# Shaping an antibody against an HTH luxR-type domain

The target is an HTH luxR-type domain-containing protein from an Acidobacteriota bacterium.

Target sequence: MQALSQREYQVAQLVASGHSNRQIAERLVISEQTVKNHVQSIFRKLAISNRVELTIRFQRVKSGRRRTIDRNGRLKRT

Starting antibody Fv, numbered sequentially along each chain: VH: QVQLVESGPGRVKPSQTLSLTCTVSGDSISNPDYSWNWIRQPAGKELEWIGRIFAIEETNYNPSLKSRVTISVDRSKNEFSLTLNSVTAADTAVYFCGRGPLSGALPYWGQGTLVTVSS VL: AIQMTQSPSTLSASVGDRVTITCRASQDIENMLAWYQQKPGKAPKLLIYDASKLQSGVPTRFSGSGSGTEFTLTISSLQPDDFASYYCQQNFSEGTFGRGTKVEIK

A model of the two together, with the target as the first chain:
């Protein structure tokens, strides 16, 4: 798995906070297509398939808790 | 208010490993809004970004240093650390830690610590 | 890796001058470019982030512009406190710095 770039981390955090691709594009002043490209790269680099998995990863770090929904085997113990 | 303080040995012998710690107070290294960075500057030379670690523990490293560098976190101590292997005199520099927001810019820097690589 | 070409390397100027410093990125970095001021023996101070946004507490004589691959820092009327070194940094990927511009008294 490849590491996220700084721009990709920024986009990933905004996705995990519930922003739509359009909202992210407006906030970062980039095209919605560019945001879509970043989201696809993030999913590939983190070996996840959807937004829920990304949100779970950020919740684990934020709270120090690891109780989350298992989707694709990315779940860690708590 | 956030403070960043670098600590570690001021001198390291050639071929050994340089290890530094940045102690963070006033905020949590688990906050997903930030990245935690190491930067260095040899005397009279330009700034060189070494790498960063995100709250999700993903890392980015400067490609020129990637084979020798590791950045890690210790959440219980609210610290993040730099390890640089196989040092030479070229690694003598002032080392800074820094915190970057979502934009990645670094509004917060430690005061810096000089590391000298010498026999 | 993204290369940052900063120019000029040294600039001589007088108080009151308009100063312009440029950075060119080797690929599109969108607006993820920051500018720093550094004085000897001190940590760099952030001036501009996201290419054009002024950091809190930074005088308005500092401004940034550009996107994509070409970026400019402007000091509209140079003050004595502004004689320092200036660095750009791309924040798109690896956090690469430019080589710096030293602004010296003429």
């Amino acid at each position: 798995m490849q590491a996220l770039s700084q721009r990709e981390y920024q986009v990933a955090q905004l996705v995990a906070s519930g922003h739509s691709n359009r909202q992210i594009a407006e906030r970062l002043v980039i095209s919605e297509q560019t945001v879509k490209n970043h989201v696809q790269s993030i999913f590939r680099k983190l070996a996840i398939s959807n937004r829920v998995e990304l949100t779970i990863r950020f919740q684990r770090v934020k709270s120090g808790r690891r109780r989350t929904i298992d989707r694709n085997g990315r779940l860690k113990r708590t | 208010q956030v403070q960043l303080v670098e600590s570690g040995p001021g001198r390291v012998k050639p071929s050994q490993t340089l290890s530094l710690t940045c102690t963070v107070s006033g905020d949590s290294i688990s906050n997903p809004d930030y990245s935690w960075n190491w930067i260095r500057q040899p005397a009279g030379k330009e700034l060189e970004w070494i790498g960063r670690i995100f709250a999700i523990e993903e890392t980015n490293y400067n490609p020129s240093l990637k084979s020798r560098v590791t950045i890690s976190v210790d959440r219980s101590k609210n610290e993040f650390s730099l390890t640089l292997n196989s040092v030479t005199a070229a690694d003598t520099a002032v080392y800074f830690c820094g915190r970057g927001p979502l934009s990645g810019a670094l509004p917060y820097w430690g005061q810096g610590t000089l590391v000298t690589v010498s026999s | 890796a993204i290369q940052m070409t900063q120019s000029p390397s040294t600039l001589s100027a007088s108080v009151g001058d308009r100063v312009t410093i440029t950075c060119r990125a080797s690929q599109d970095i969108e607006n993820m470019l920051a500018w720093y001021q550094q004085k000897p023996g001190k940590a760099p101070k952030l001036l501009i982030y996201d290419a054009s946004k002024l950091q809190s507490g930074v005088p308005t004589r500092f401004s940034g512009s550009g996107s994509g691959t070409e970026f400019t820092l402007t000091i509209s009327s140079l003050q004595p406190d502004d004689f320092a070194s200036y660095y750009c940094q791309q924040n798109f990927s690896e956090g690469t710095f430019g080589r710096g511009t030293k602004v010296e008294i003429k």

Every structure and outcome described here is a computed prediction, not a measurement.

## CDR-H1 and CDR-L3

The first mutant carries heavy P32L in CDR-H1, and computed binding goes down sharply. In the starting design, our initial reference, the proline rests against target K62. Leucine is larger and frees the backbone from proline's ring, but the mutant cannot be placed reliably on the target, so the cause is unclear.

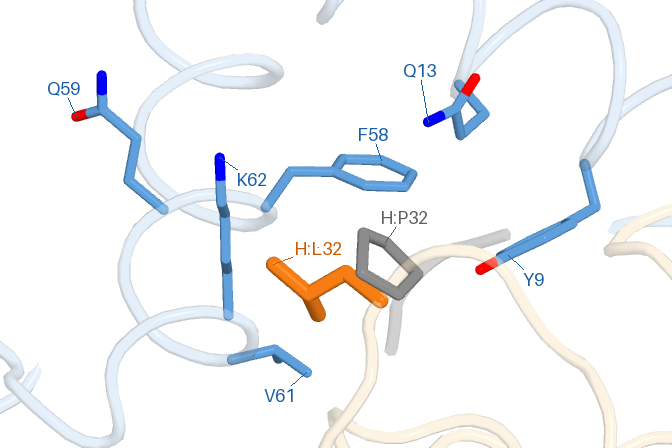
Heavy P32L is laid onto the starting pose near target Y9, F58, V61 and K62, with the old side chain gray, the new one orange and target residues blue. Dashes in these pictures mark polar contacts in a single prediction; the description keeps to bonds found in a majority of the models.

Light F92Y, in CDR-L3, improves predicted binding. Both rings lie against target R7 and H38, and both residues form a backbone-to-backbone hydrogen bond with R7. The added hydroxyl has no evident partner, so the contacts do not explain the gain. This mutant becomes the reference.

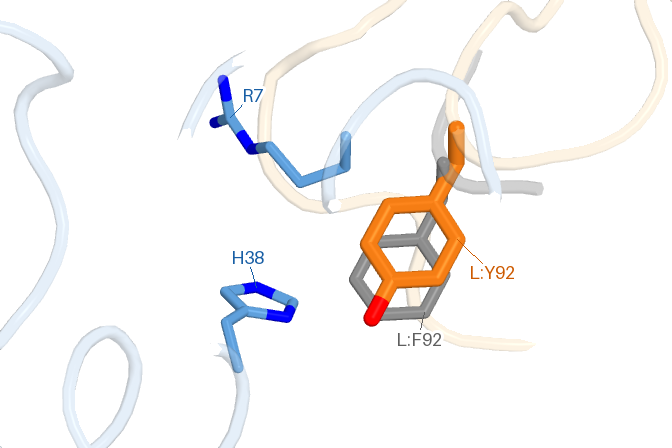
Light F92Y is shown beside target R7 and H38.

## The loops around target Q6, R7 and Y9

Combining heavy D27G, R52G and L102S with light Y92W is predicted to be very harmful. In the reference, heavy D27 has no stable contact, but heavy R52 hydrogen-bonds to target Q6, and heavy L102 in CDR-H3 covers target Y9, Q10 and Q13. No dependable complex emerges. Stripping down two contacting side chains is a plausible cause, though the bulkier tryptophan may contribute.

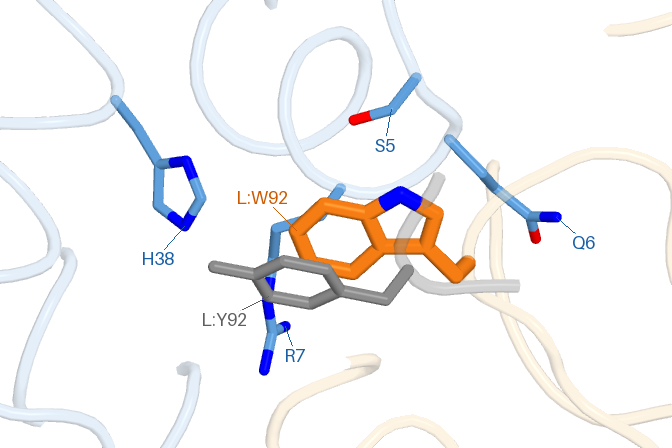
Light Y92W appears with target S5, Q6, R7 and H38.

With heavy S30K, R52V, F54N and A55T, predicted binding is greatly reduced. Heavy position 30 stays clear of the target, and 55 remains marginal. Elsewhere in CDR-H2, valine loses arginine's hold on target Q6, while asparagine keeps phenylalanine's contact with Y9 but not with Q6. Hydrogen bonds from heavy N60 to target L4 and heavy L102 to target Q6 also disappear. Light S93 gains a backbone bond to Q6, apparently too little to compensate.

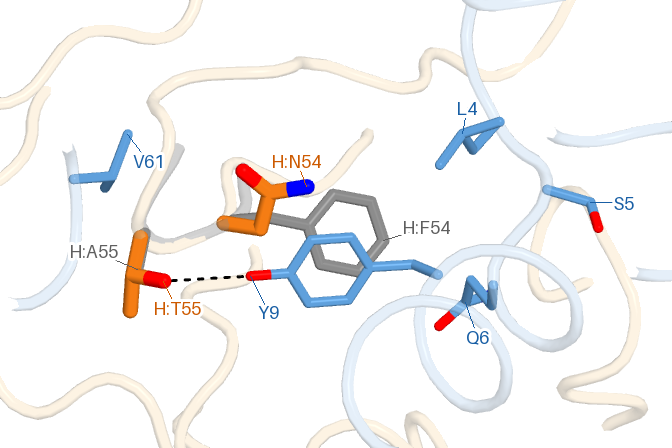
Heavy F54N and A55T are drawn near target Q6, Y9 and V61.

Heavy E58R, T59I and G104T together with light N91T send computed binding steeply down. The original residues only graze the target: heavy 58 and 59 at target A3, heavy 104 at Q6, and light 91 at Q6 and R7. The mutant has no trustworthy placement. Reversing a charge or adding branched side chains might disturb the loops even where direct contact is slight.

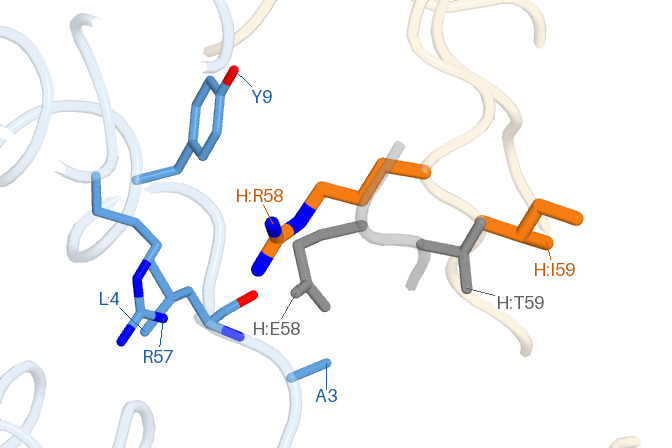
Heavy E58R and T59I are shown with target A3, L4, Y9 and R57.

Heavy R52F alone reduces predicted binding. The ring packs against target Q6 and Y9 but cannot supply arginine's hydrogen bond. The antibody shifts: light Y92 gains a backbone bond to target Q6, while heavy F54 loses its packing there and heavy L102 loses both its Q6 bond and its Q10 contact. A rigid ring seems to fit only at its neighbours' expense.

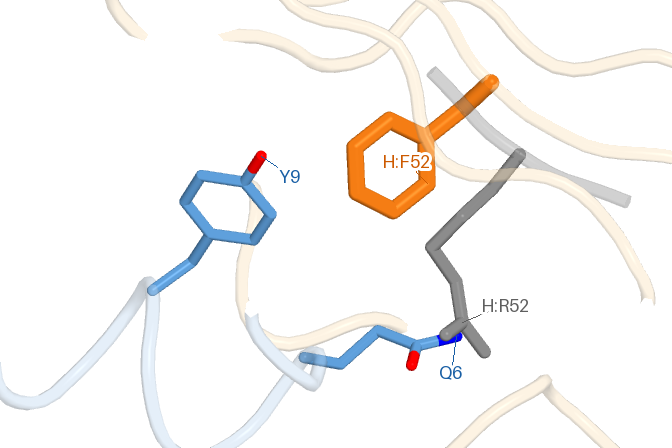
Heavy R52F sits beside target Q6 and Y9.

Pairing heavy S28V with light Y92E is predicted to be strongly harmful. The valine, in CDR-H1, just brushes target R65, where serine had no lasting contact. The glutamate still lies against target R7, but its backbone bond moves to Q6 and the H38 packing is gone. Losing the aromatic face is the likelier cause, although the pair does not isolate it.

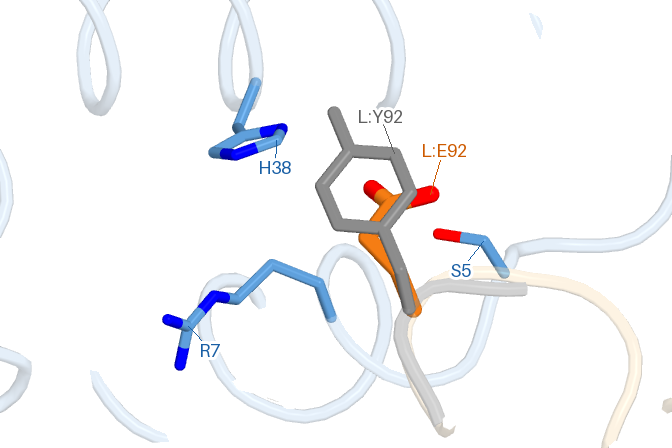
Light Y92E is drawn with target S5, R7 and H38.

Computed binding also falls far when heavy S28W, A55G and I56W accompany light Y92E. In the reference, heavy I56 in CDR-H2 fills a hydrophobic patch of target Y9, F58 and V61, with heavy A55 at its edge. Tryptophan may be too large there, but the mutant's position is uncertain, and it also lacks the ring at light 92.

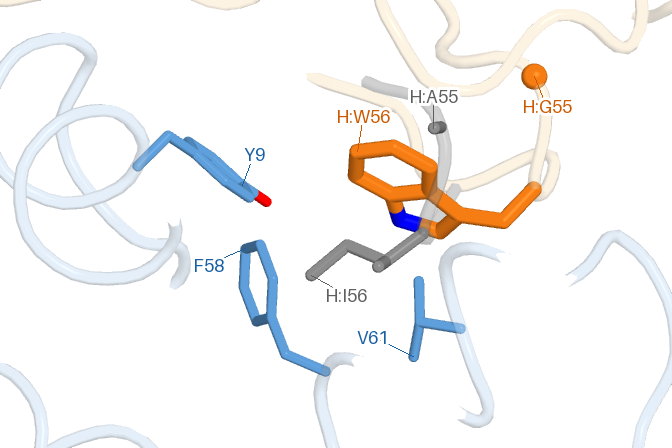
Heavy I56W and A55G appear beside target Y9, F58 and V61.

Heavy L102F with light N31T greatly reduces predicted binding. The leucine normally fits against the target helix bearing Y9, Q10 and Q13, while the CDR-L1 asparagine hydrogen-bonds to target R7 and the L28 backbone. Without a credible mutant complex, we can only infer that phenylalanine crowds the helix or that threonine cannot reach those partners.

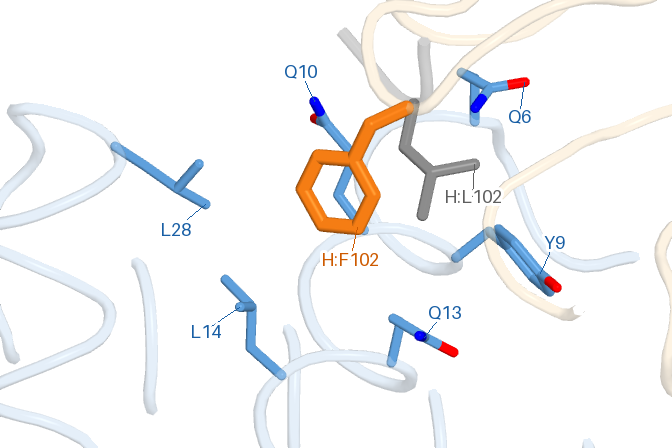
Heavy L102F is shown among target Q6, Y9, Q10, Q13, L14 and L28.

## The target's N-terminal loop and V61 patch

Heavy P32L returns alongside heavy E58Q, and computed binding goes up. In the current reference, the proline only skims target Y9 and Q13; leucine reaches target F58, V61 and K62, a largely nonpolar surface that suits it. In CDR-H2, glutamate's faint touch on target A3 gives way to a neutral glutamine that packs against A3 and L4 and hydrogen-bonds to the L4 backbone.

Both mutations enter the reference. Since P32L alone is predicted to be very harmful in the starting design, its effect appears to depend on heavy Q58, light Y92 or both.

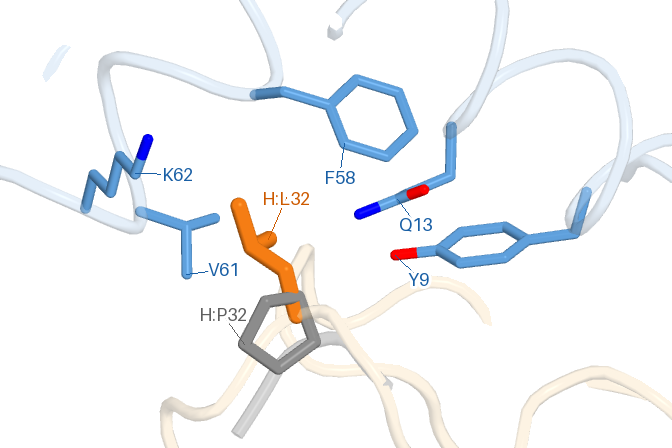
Heavy P32L is drawn with target Y9, Q13, F58, V61 and K62.

## Around target R7, Q10 and H38

Predicted binding is much reduced by heavy D33T, N60L and S103Y plus light Y92L. Heavy D33 ordinarily hydrogen-bonds to target Q13, and heavy N60 to the target L4 backbone, a bond no leucine side chain can make. The mutant also adds bulk near target Q6 and Q10 and removes the ring against H38. It finds no convincing pose, and these possible costs cannot be separated.

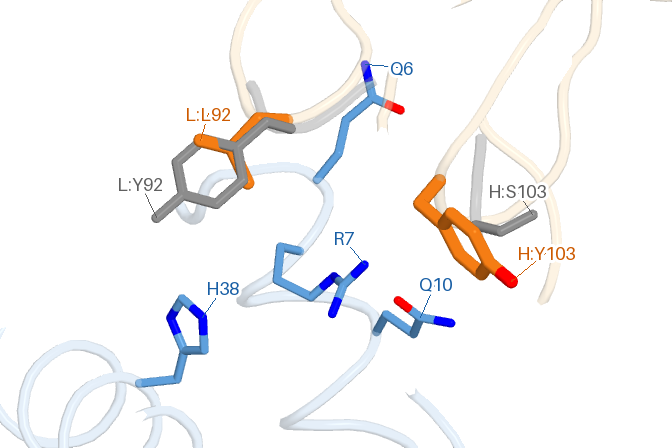
Light Y92L and heavy S103Y appear with target Q6, R7, Q10 and H38.

The single CDR-L1 mutation light M32E is predicted to be severely harmful. Methionine lies against target R7, and although glutamate might seem a natural partner for arginine, no reliable complex results. This spot probably needs a nonpolar surface. Light E30 already forms a salt bridge with R7, and a second acid may be costly to bury.

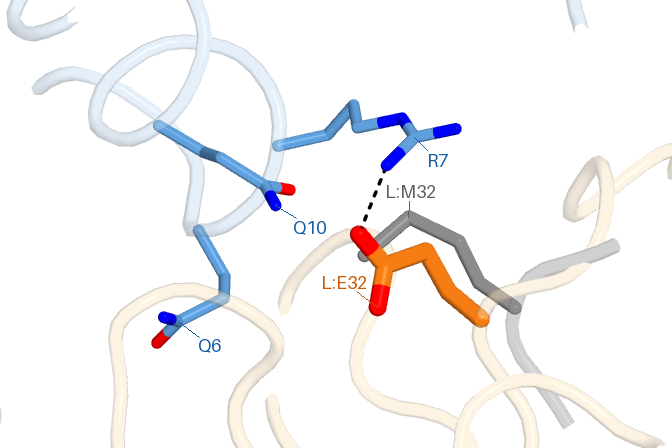
Light M32E is shown near target Q6, R7 and Q10.

With heavy A55I and light Y92L, computed binding goes down. Isoleucine turns a glancing contact with target V61 into real packing. Leucine keeps the target R7 contacts and adds a backbone bond to S5, but no longer reaches H38. Heavy Q58 also loses its packing against target A3 and L4, and these losses seem to outweigh the gains.

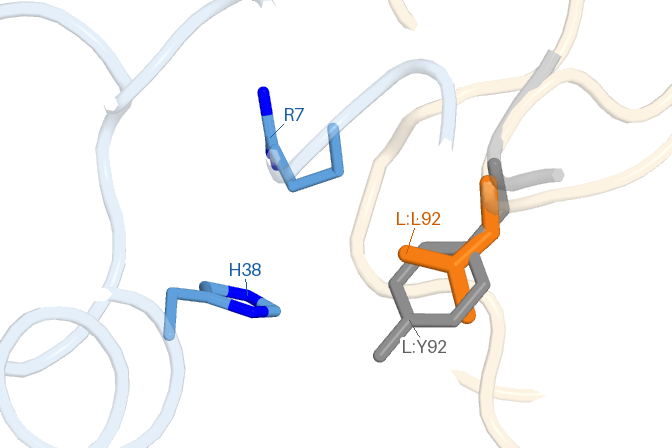
Light Y92L sits beside target R7 and H38.

The reversion light Y92F leaves predicted binding essentially unchanged. Phenylalanine keeps the backbone bond to target R7 and the packing against R7 and H38. In this background the hydroxyl appears dispensable, despite its earlier benefit. The reference retains tyrosine.

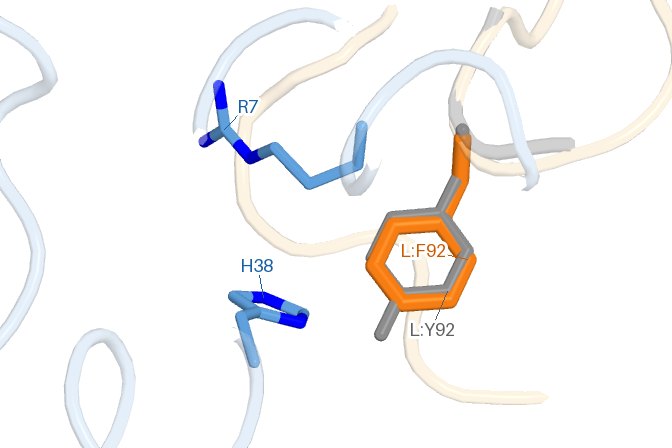
Light Y92F is drawn against target R7 and H38.

Heavy S103Y plus light Y92W drives computed binding far down. The small serine sits at the fringe of target Q6 and Q10, and the original light-chain tyrosine already covers R7 and H38. With both enlarged, the antibody has no well-defined placement. Crowding is a reasonable guess, but neither mutation is tested alone.

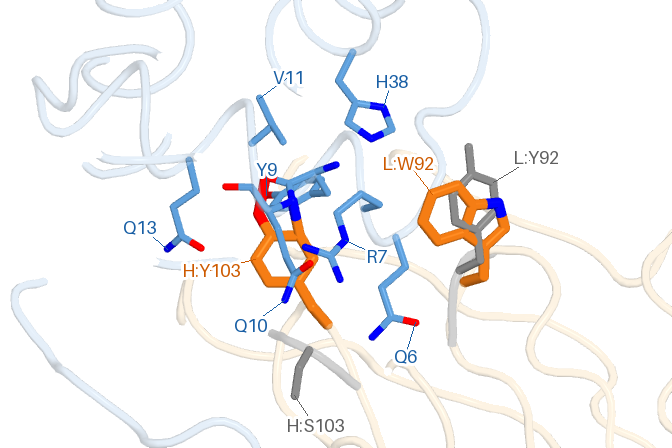
Light Y92W and heavy S103Y are shown with target Q6, R7, Q10 and H38.

## CDR-H2, CDR-H3 and the light-chain loops

Heavy R52L, P101E and S103N with light S93G are together predicted to be helpful. Leucine keeps arginine's packing against target Q6 without its hydrogen bond. Heavy E101 gives up proline's faint touch on Q6, and heavy N103 only grazes target Q10.

The bonds to target Q6 change hands: the heavy L102 backbone lets go, while the backbones of light G93 and Y92 engage, perhaps aided by glycine's flexibility. Heavy L102 also reaches target L14, and the heavy L32 backbone bonds to target Y9. No single mutation can take the credit, and all four pass into the reference.

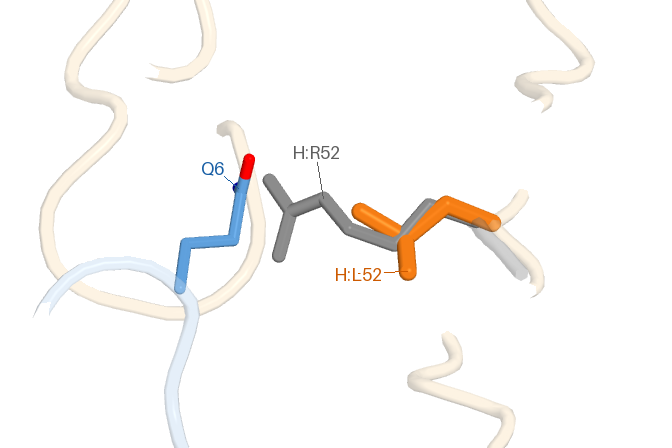
Heavy R52L appears beside target Q6.

Heavy N103T is predicted to be harmless, with no clear gain either. Threonine, like asparagine, only brushes target Q10, and heavy L102 loses its contact with target L14 at no evident cost. Either modest polar side chain seems acceptable here. The reference keeps asparagine.

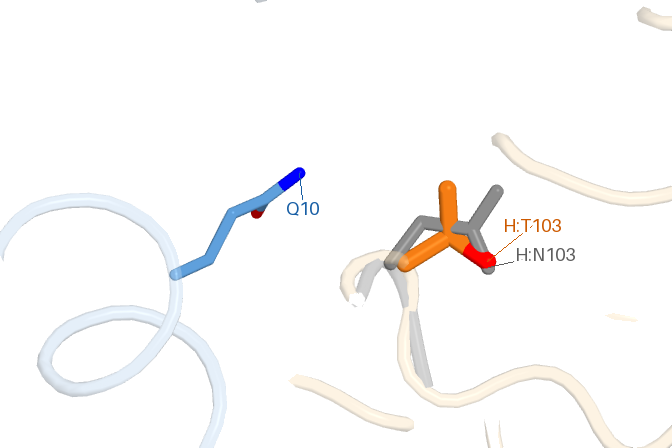
Heavy N103T is shown next to target Q10.

Heavy F54Y and Q58F combined with light E30D and E94W reduce predicted binding sharply. Heavy Y54 keeps target Y9 but loses Q6. Heavy F58 spreads over target M1, L4, Y9 and L46 but gives up the L4 hydrogen bond, while light 94 remains peripheral. The shorter light D30 preserves the salt bridge to target R7 yet loses I30 and H38, and light N31 loses its bonds to target R7 and L28. Extra hydrophobic contact apparently cannot replace this polar network.

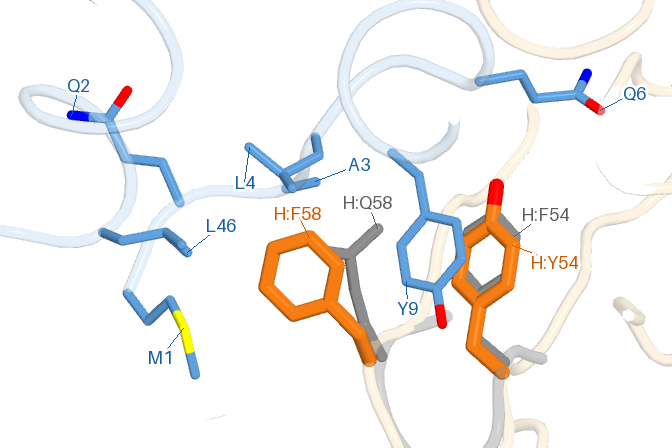
Heavy Q58F and F54Y are drawn with target M1, L4, Q6, Y9 and L46.

## The whole interface

The best design carries heavy P32L, R52L, E58Q, P101E and S103N with light F92Y and S93G. Its predicted binding is greatly improved over the start, and its interface is modelled with confidence.

Final sequence: VH: QVQLVESGPGRVKPSQTLSLTCTVSGDSISNLDYSWNWIRQPAGKELEWIGLIFAIEQTNYNPSLKSRVTISVDRSKNEFSLTLNSVTAADTAVYFCGRGELNGALPYWGQGTLVTVSS VL: AIQMTQSPSTLSASVGDRVTITCRASQDIENMLAWYQQKPGKAPKLLIYDASKLQSGVPTRFSGSGSGTEFTLTISSLQPDDFASYYCQQNYGEGTFGRGTKVEIK

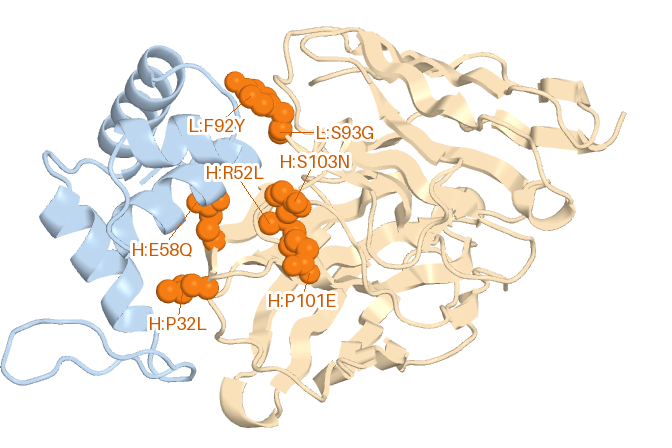
The final complex shows the target in pale blue and the antibody in pale orange, with side chains that differ from the start as orange spheres.

Around target R7 and H38, the predictions favor tyrosine or phenylalanine at light 92, nonpolar methionine at light 32, and the polar reach of light E30 and N31. At target Q6, they favor a combination of heavy L52 and F54 for packing with backbone hydrogen bonds from light 92 and G93.

On the hydrophobic surface of target Y9, F58 and V61, they favor aliphatic side chains at heavy 56 and, in the right background, heavy 32, with heavy L102 along the Y9 helix. Neutral amides at heavy 58 and 60 suit the target L4 backbone, and heavy D33 suits target Q13.

The predictions argue against an acid at light 32 and phenylalanine at heavy 52. Less directly, because the evidence comes from combinations, they discourage removing or enlarging the ring at light 92 to a tryptophan, placing aromatics at heavy 56, 102 or 103, and trading the hydrogen bonds to target L4 for hydrophobic bulk.